Q: The target is a bacterial Toprim domain-containing protein, and the binder an antibody Fv, numbered sequentially along each chain.

Target: MDGERIVIVEGITDKRKIKKILAEDIEIICTHGTLGIERMEELILDYNLDERRVYILVDEDDSGYKLRKQLTAELPHAVHIYIDKAFREVAATPEPELARALLNRHFKVKSIYLI

Starting design: VH: EVQLVQSGAEVKKPGASVKVSCKASGYSITDYDMYWVRQAPGQGLEWIGEIKPAEGKTNFNEKFKSRATLTVDTSTSTAYLELSSLRSEDTAVYYCARSRTFSYWGQGTLVTVSS VL: DIQMTQSPSSLSASVGDRVTITCKASQNIRFRVAWFQQKPGKAPKGLIRSSSILMSGVPSRFSGSGSGTDFTLTISSLQPEDFATYYCQQYRYLPFTFGQGTKVEIK

Here is the predicted structure of the unmutated complex.
């Protein structure tokens, strides 16, 4: 497992979809929505987020915008991954589109999703 | 091993500009934010600003915002600080550092501003 | 801007002494404090991050504590190589700011 990179997503369906597309073992954590200050601190400390290469991949809807803003404030070093707003949700984004977004951030993706 | 190697000392006249380089090795310069700090002789440390090479975004201490420029050349793995309209109080050792916890530091570059 | 105020400004100590340096933030910065050691003519060296986490390669005689506004760096048994200037730094809010430094001198 790559101990340096970590991806933050909103929910378990997002995590499962990304794990399916990736051709490498990347740690992915779910926030399950927006976070209170204590939950945010636990996340940062438990996963060593101040020292890691953090990627934020969340929905392009109201809850996703709120979560991205919250995470940006606490993890200003994080790298943002965006889906096409037309799909709104990570889970609803076609696998080739999501694979391309991950590839653009230098993740290894399964070749079956690059068509 | 992570190393940050800075350019050599500079002597400048008031009103001139200086460009300090910071060559990164042991990692991809696009993977981590780069920070700039200075220390006047016999004084403490002062944060100048940061650059997020993955997004090309910069943030500055308001004190330097109008005179400082931060760039990264990914082809040479080199970050740059340019400071314009130099004054005698800009005489300092300028450091680059990686990560928001400043876990790796360059060796420093002395810039002397005198008439 | 968040002001970081260190105490004392300087101190004299002997090898083997326990040394305590404090840092007070002008507002709540939770755990986002780092501590640095600097020797004359050298770049700063990281000691502590996240208030209490030892950085890589730092001897276990260094420790940090505190949360909120009040933070402490402790050297449990001072060694000859520990005579230096120490800085705290907050990284909760931009601009990141440093304490004014504490010079630890040989007695």
């Amino acid at each position: 497992m790559d101990g340096e990179r970590i991806v933050i997503v909103e929910g378990i369906t997002d995590k499962r979809k990304i794990k399916k597309i990736l051709a490498e073992d990347i740690e992915i954590i779910c926030t399950h929505g927006t976070l209170g200050i204590e939950r945010m601190e636990e996340l940062i400390l438990d996963y060593n987020l101040d020292e890691r290469r953090v990627y934020i991949l969340v929905d392009e809807d109201d809850s996703g915008y709120k979560l991205r803003k919250q995470l940006t404030a606490e993890l200003p070093h994080a790298v943002h991954i965006y889906i096409d707003k037309a799909f709104r949700e990570v889970a609803a984004t076609p696998e080739p589109e999501l694979a391309r977004a991950l590839l653009n951030r230098h993740f290894k993706v399964k070749s079956i999703y690059l068509i | 091993e992570v190393q940050l190697v800075q350019s050599g000392a500079e002597v400048k006249k008031p009103g001139a500009s200086v460009k300090v380089s910071c060559k990164a090795s042991g990692y991809s310069i696009t993977d981590y934010d780069m920070y700039w700090v200075r220390q006047a002789p016999g004084q403490g440390l002062e944060w100048i600003g940061e650059i997020k090479p993955a997004e090309g975004k910069t943030n500055f201490n308001e004190k330097f915002k109008s005179r400082a420029t931060l760039t990264v050349d990914t082809s040479t793995s080199t970050a740059y600080l340019e400071l314009s309209s130099l004054r005698s109080e800009d005489t300092a050792v300028y450091y680059c550092a990686r990560s928001r916890t400043f876990s790796y530091w360059g060796q420093g570059t002395l810039v002397t501003v005198s008439s | 801007d968040i002001q970081m105020t260190q105490s004392p400004s300087s101190l004299s100590a002997s090898v083997g002494d326990r040394v305590t340096i404090t840092c007070k933030a002008s507002q709540n910065i939770r755990f986002r404090v780092a501590w640095f050691q600097q020797k004359p003519g050298k770049a700063p060296k990281g000691l502590i991050r996240s208030s209490s986490i030892l950085m890589s390669g730092v001897p276990s005689r260094f420790s940090g504590s505190g949360s909120g506004t009040d933070f402490t760096l402790t050297i449990s048994s001072l060694q000859p190589e520990d005579f230096a200037t120490y800085y705290c730094q907050q990284y909760r809010y931009l601009p990141f700011t440093f304490g004014q430094g504490t010079k630890v001198e040989i007695k």

How does it sit?

A: VL Arg30, Arg32, Arg49 and Arg92 pair with the target's acidic Glu41, Asp50, Glu51 and Glu74, while VL Phe31 rests on a helix. VH covers target Arg53, Pro76 and His77. All structures and outcomes here are computed, with no measurements behind them. Binder residues carry VH or VL; the rest are the target's.

Q: VH Tyr32 hydrogen-bonds to Glu4 and lies against Arg53; VH Thr101 hydrogen-bonds to Glu51. After VH Y32N and T101D, does the binder attach better?

A: No, it is predicted to attach far less well. No reliable pose emerges. VH Asp101 may repel Glu51, though losing the ring could also matter.

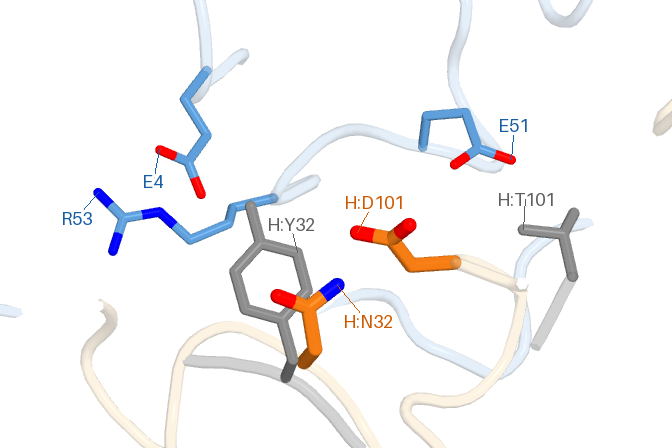
VH Y32N and T101D on the earlier pose near Glu4, Glu51 and Arg53, with old side chains gray, new ones orange and target residues blue. Each close-up shows one of several predicted models, with close polar atoms joined by dashes; the text counts only contacts that most of the models share.

Q: VH Arg100 lies against Asp50, Pro76 and His77; VL Arg92 pairs with Glu74. Would VH R100Q with VL R92H help or hurt?

A: Neither, really, in the prediction. VH Gln100 hydrogen-bonds to Asp50. VL His92 loses contact, but VL Arg30 picks up Glu74, perhaps compensating. The starting design stays.

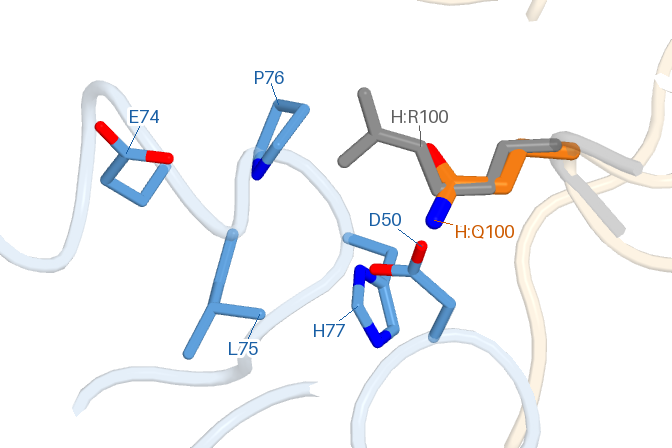
VH R100Q near Asp50, Pro76 and His77.

Q: VL Arg30 pairs with Glu41, and VL Arg32 with Asp50 and Glu74. Do VL R30Y and R32I reduce affinity?

A: Yes, predicted affinity falls sharply. The model cannot place the binder confidently, plausibly because this acidic patch loses two positive partners.

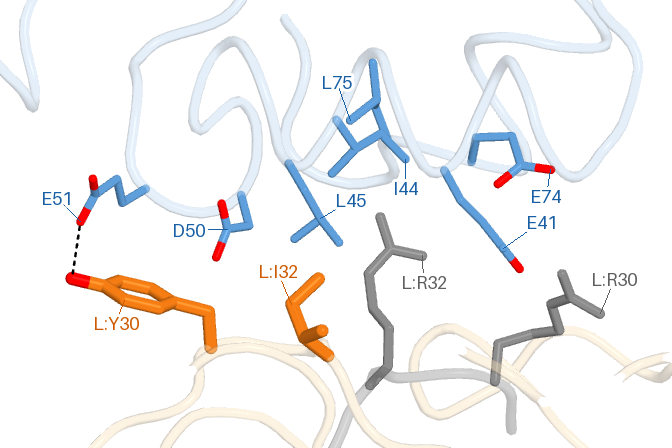
VL R30Y and R32I near Glu41, Asp50 and Glu74.

Q: VH Glu55 grazes Val79 and His80; VL Leu94 has no lasting contact. My colleague thinks VH E55D with VL L94Y binds more poorly. Is that true?

A: No, it is predicted to bind more strongly and becomes the running best. VH Asp55 settles against Val79, VL Tyr94 reaches Pro76, and VH Lys52 gains contacts with His77 and the Ala78 backbone. Aromatic rings stack well on proline, but either substitution could be responsible.

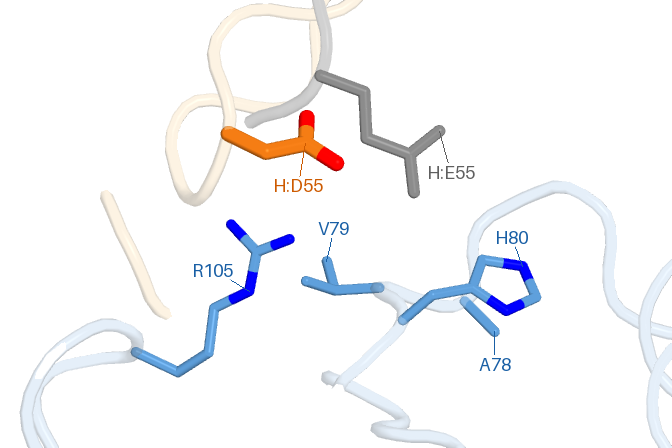
VH E55D near Ala78, Val79 and His80.

Q: VH Asp31 now touches Arg5, and VH Thr101 still holds Glu51. Judge VH D31F with T101Y: does binding drop?

A: No, predicted binding holds steady. VH Phe31 covers Glu4 and Arg5, while VH Tyr101 hydrogen-bonds to Asn48 and Glu51. VH Lys52's bond to the Pro76 backbone goes, and the added contacts bring no net gain. Neither substitution is kept.

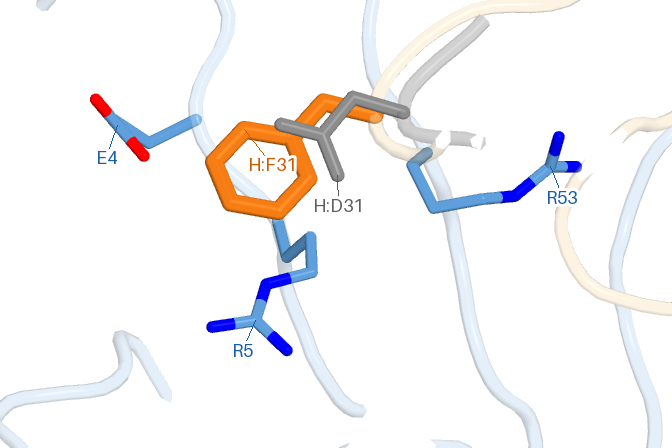
VH D31F near Glu4, Arg5 and Arg53.

Q: VH Asp31 touches Arg5; VH Arg100 now forms a salt bridge with Asp50 and a hydrogen bond to His77. Does attachment improve after VH D31V and R100Y?

A: No, modelled attachment is far weaker. VH Val31 contacts Arg5 and Arg53. VH Tyr100 keeps the packing but neither polar bond, the pose shifts, and VL Arg32 loses its Glu74 salt bridge. The missing polar links are a likely cause.

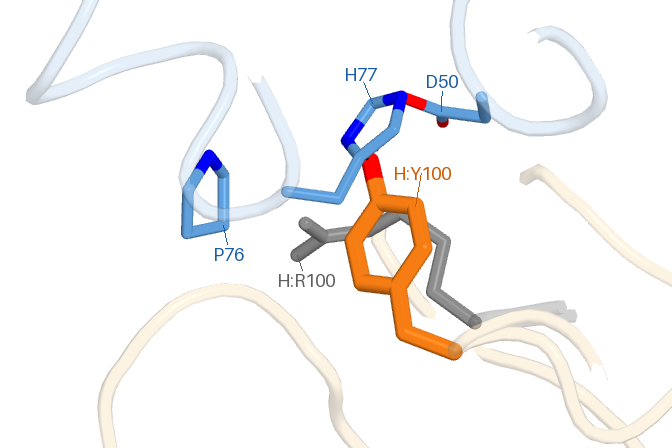
VH R100Y near Asp50, Pro76 and His77.

Q: VH Met34 makes no stable contact; VH Ala54 only brushes Arg53, Tyr55, Val79 and Arg105. Would VH M34I with A54E help or hurt?

A: Help, by the prediction, making this the running best. VH Glu54 lies against Val79 and forms a salt bridge with Arg105, suggesting that a long acid suits this basic edge. VH Ile34 stays off the target, though an indirect contribution is possible.

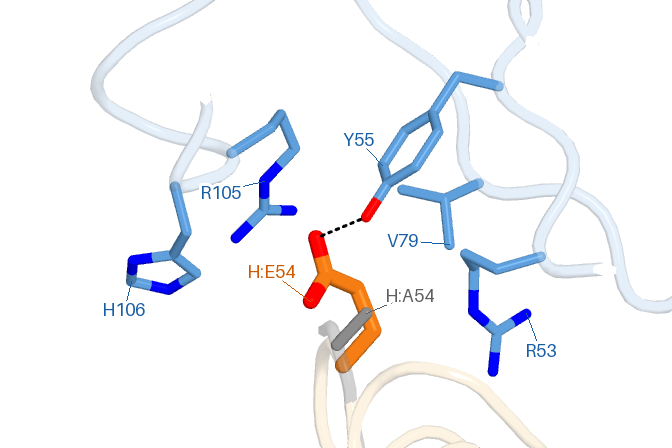
VH A54E near Tyr55, Val79 and Arg105.

Q: VH Tyr32 now just skims Glu51 and Arg53; VL Phe31 rests on Glu41, Ile44 and Leu45. Do VH Y32R and VL F31K reduce affinity?

A: Yes, they reduce computed affinity. VH Arg32 gains a salt bridge with Glu4, but VL Lys31 hardly reaches Leu45. Uncovering that hydrophobic patch may outweigh the new pairing.

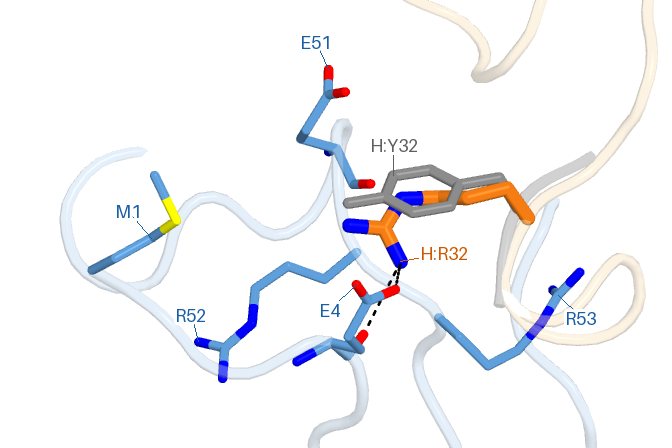
VH Y32R near Glu4, Glu51 and Arg53.

Q: VH Glu54 pairs with Arg105, and VH Arg100 bonds to Asp50 and His77. Is my colleague right that VH E54A with R100Y binds more poorly?

A: Yes, far more poorly in the prediction. There is no dependable pose. Earlier designs dock with VH Ala54, which casts suspicion on the tyrosine or on losing both salt bridges together.

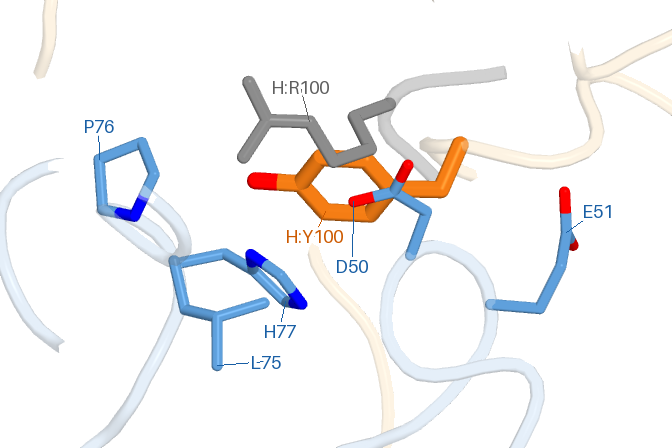
VH R100Y on the earlier pose near Asp50, Pro76 and His77.

Q: VH Thr30 hydrogen-bonds to Arg53 through its backbone; VH Arg100 holds Asp50 and His77. Judge VH T30I with R100Y: does binding drop?

A: Yes, predicted binding drops steeply. VH Ile30 keeps the backbone bond and adds His106. VH Tyr100 touches only His77, and nearby VH Ser99 and Thr101 lose their bonds to Glu51, so the damage seems centred on that loop.

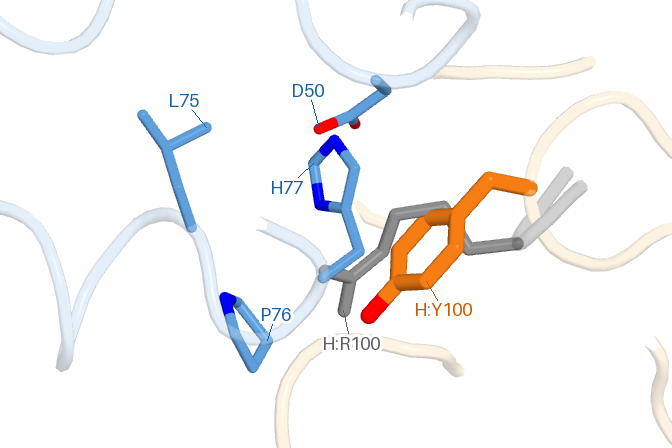
VH R100Y near Asp50, Pro76 and His77.

Q: VH Tyr32 skims Glu51 and Arg53, while VH Asp33 pairs with Arg53. Does the binder attach better after VH Y32L and D33E?

A: No, it is expected to attach much less well. VH Leu32 touches Gly3, and VH Glu33 lies against His77 without the salt bridge. Aspartate's shorter reach may matter, though VH Asp31 takes over Arg53, so the contacts explain the loss only partly.

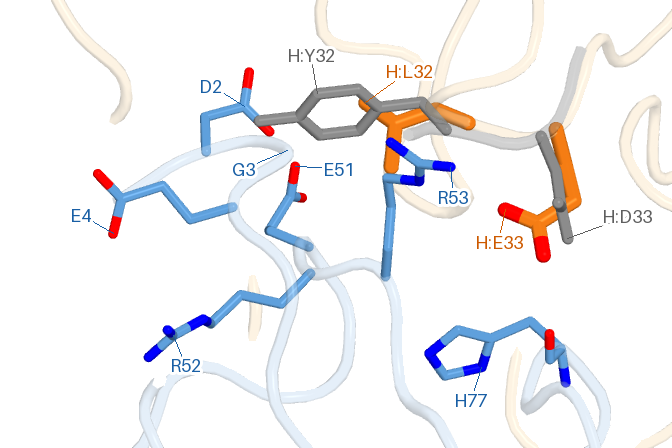
VH Y32L and D33E near Gly3, Arg53 and His77.

Q: VH Arg100 bonds to Asp50 and His77; VL Tyr94 rests on Pro76. Would VH R100Y with VL Y94P help or hurt?

A: Hurt, according to the model. VH Tyr100 again packs without polar bonds, and VL Pro94 leaves Pro76. Both losses may count.

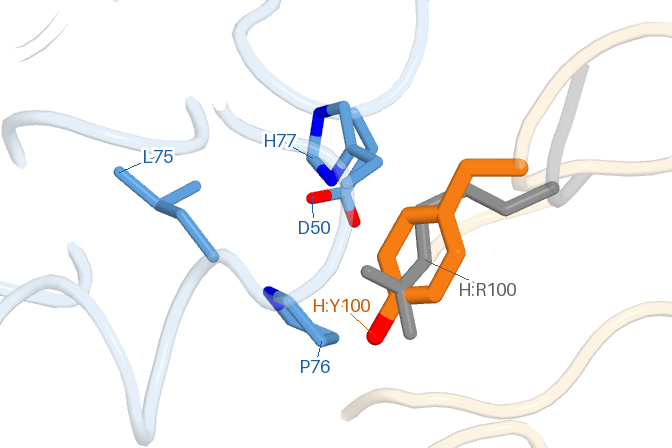
VH R100Y near Asp50, Pro76 and His77.

Q: VH Thr30's backbone binds Arg53, and VH Glu54 pairs with Arg105. Do VH T30D and E54Y reduce affinity?

A: Yes, predicted affinity falls. VH Asp30 scarcely meets Arg53, VH Tyr54 lies on Val79 and Arg105, and VH Lys52 loses His77 and Ala78. Packing apparently cannot replace the lost polar bonds.

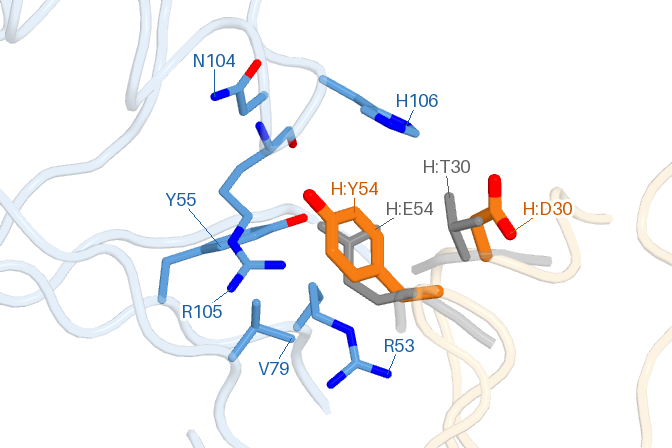
VH T30D and E54Y near Arg53, Val79 and Arg105.

Q: VH Asp33 pairs with Arg53; VH Ser103 grazes Glu51. My colleague expects poorer binding from VH D33P with S103H. Is that so?

A: Yes, predicted binding is much poorer. VH Pro33 touches His77, VH His103 has no lasting contact, and the binder shifts. Proline removes the charge and may distort the loop; VH Asp31 again takes Arg53 without rescuing the design.

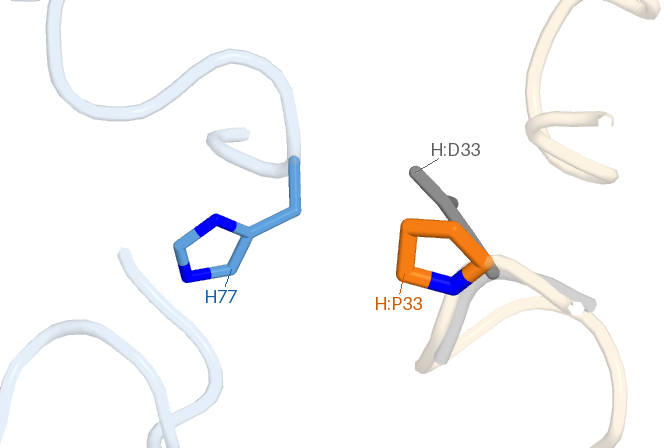
VH D33P near His77, with the old binder laid onto the new pose.

Q: VL Arg30 touches Ile37 and pairs with Glu41; VL Tyr91 brushes Asp50. Judge VL R30K with Y91K: does binding drop?

A: Yes, computed binding drops sharply. VL Lys30 switches to Glu74, VL Lys91 pairs with Glu51, and VH Arg100 loses Pro76. Positive charge alone seems insufficient: both acids already have partners, while the helix loses one.

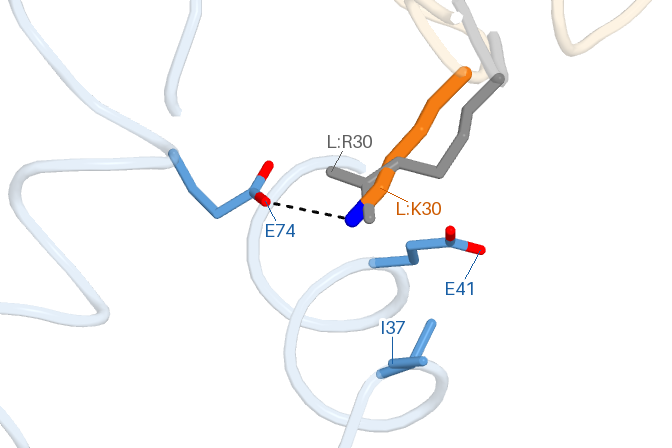
VL R30K near Ile37, Glu41 and Glu74.

Q: VH Thr30's backbone binds Arg53; VH Lys52 touches His77 and hydrogen-bonds to the Ala78 backbone. After VH T30I and K52R, does the binder attach better?

A: Yes, it is predicted to attach better and becomes the running best. VH Ile30 keeps its backbone bond and reaches His106. VH Arg52 lies against Arg53 and Val79 and bonds to the backbones of both His77 and Ala78, probably helped by arginine's additional donors. The credit cannot be divided.

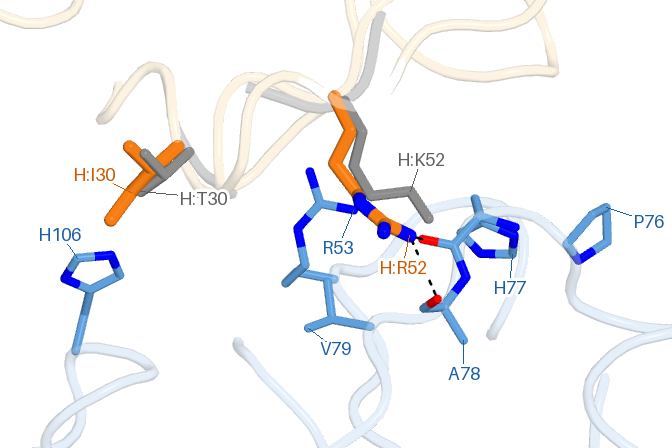
VH T30I and K52R near Arg53, His77, Ala78, Val79 and His106.

Q: VH Glu54 now bonds to Tyr55 and Arg105; VL Arg32 holds Asp50 and Glu74. Would VH E54N with VL R32I help or hurt?

A: Hurt, and badly, in the prediction. No convincing pose remains, plausibly because salt bridges vanish at two separate sites.

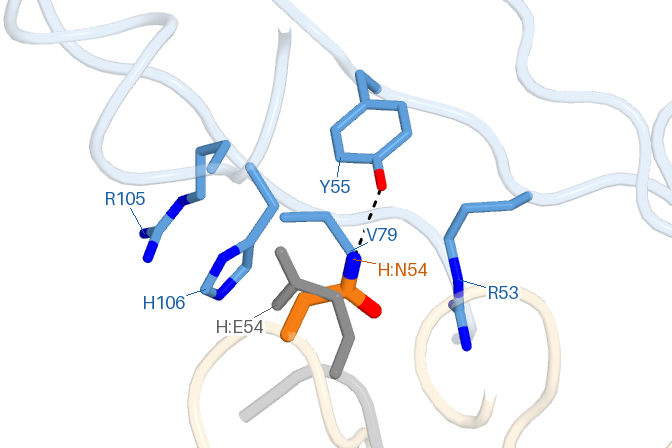
VH E54N near Tyr55, Val79 and Arg105.

Q: Which design is best overall?

A: The one carrying VH T30I, M34I, K52R, A54E and E55D with VL L94Y. It has a confidently modelled interface and is predicted to bind far better than the start.

Final design: VH: EVQLVQSGAEVKKPGASVKVSCKASGYSIIDYDIYWVRQAPGQGLEWIGEIRPEDGKTNFNEKFKSRATLTVDTSTSTAYLELSSLRSEDTAVYYCARSRTFSYWGQGTLVTVSS VL: DIQMTQSPSSLSASVGDRVTITCKASQNIRFRVAWFQQKPGKAPKGLIRSSSILMSGVPSRFSGSGSGTDFTLTISSLQPEDFATYYCQQYRYYPFTFGQGTKVEIK

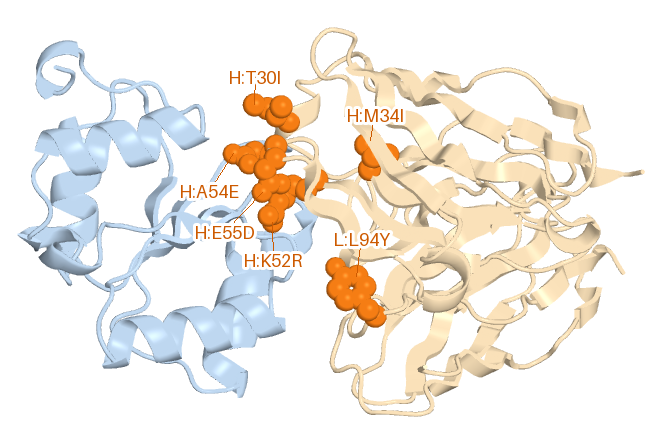
The whole final complex, with the target pale blue, the binder pale orange and side chains that differ from the start as orange spheres.

Q: What does this target want from a binder?

A: The predictions favor arginines at VL 30, 32 and 49, facing Glu41, Asp50, Glu51 and Glu74. VL Arg92 looks more dispensable. VH 100 wants a polar partner for Asp50: arginine, with glutamine tolerated. VH 101 suits a hydroxyl toward Glu51.

On the basic side, they favor VH Asp33 for Arg53 and VH Glu54 for Arg105, with VH Arg52 bonding to the backbone at His77 and Ala78. Nonpolar contact comes from VL Phe31 on Ile44 and Leu45, VL Tyr94 on Pro76 and VH Ile30 on His106.

Since substitutions come in pairs, individual roles remain inferences. The predictions argue against tyrosine at VH 100, an acid at VH 101, replacing VH Tyr32, stripping established salt bridges, and placing charge over the hydrophobic patch.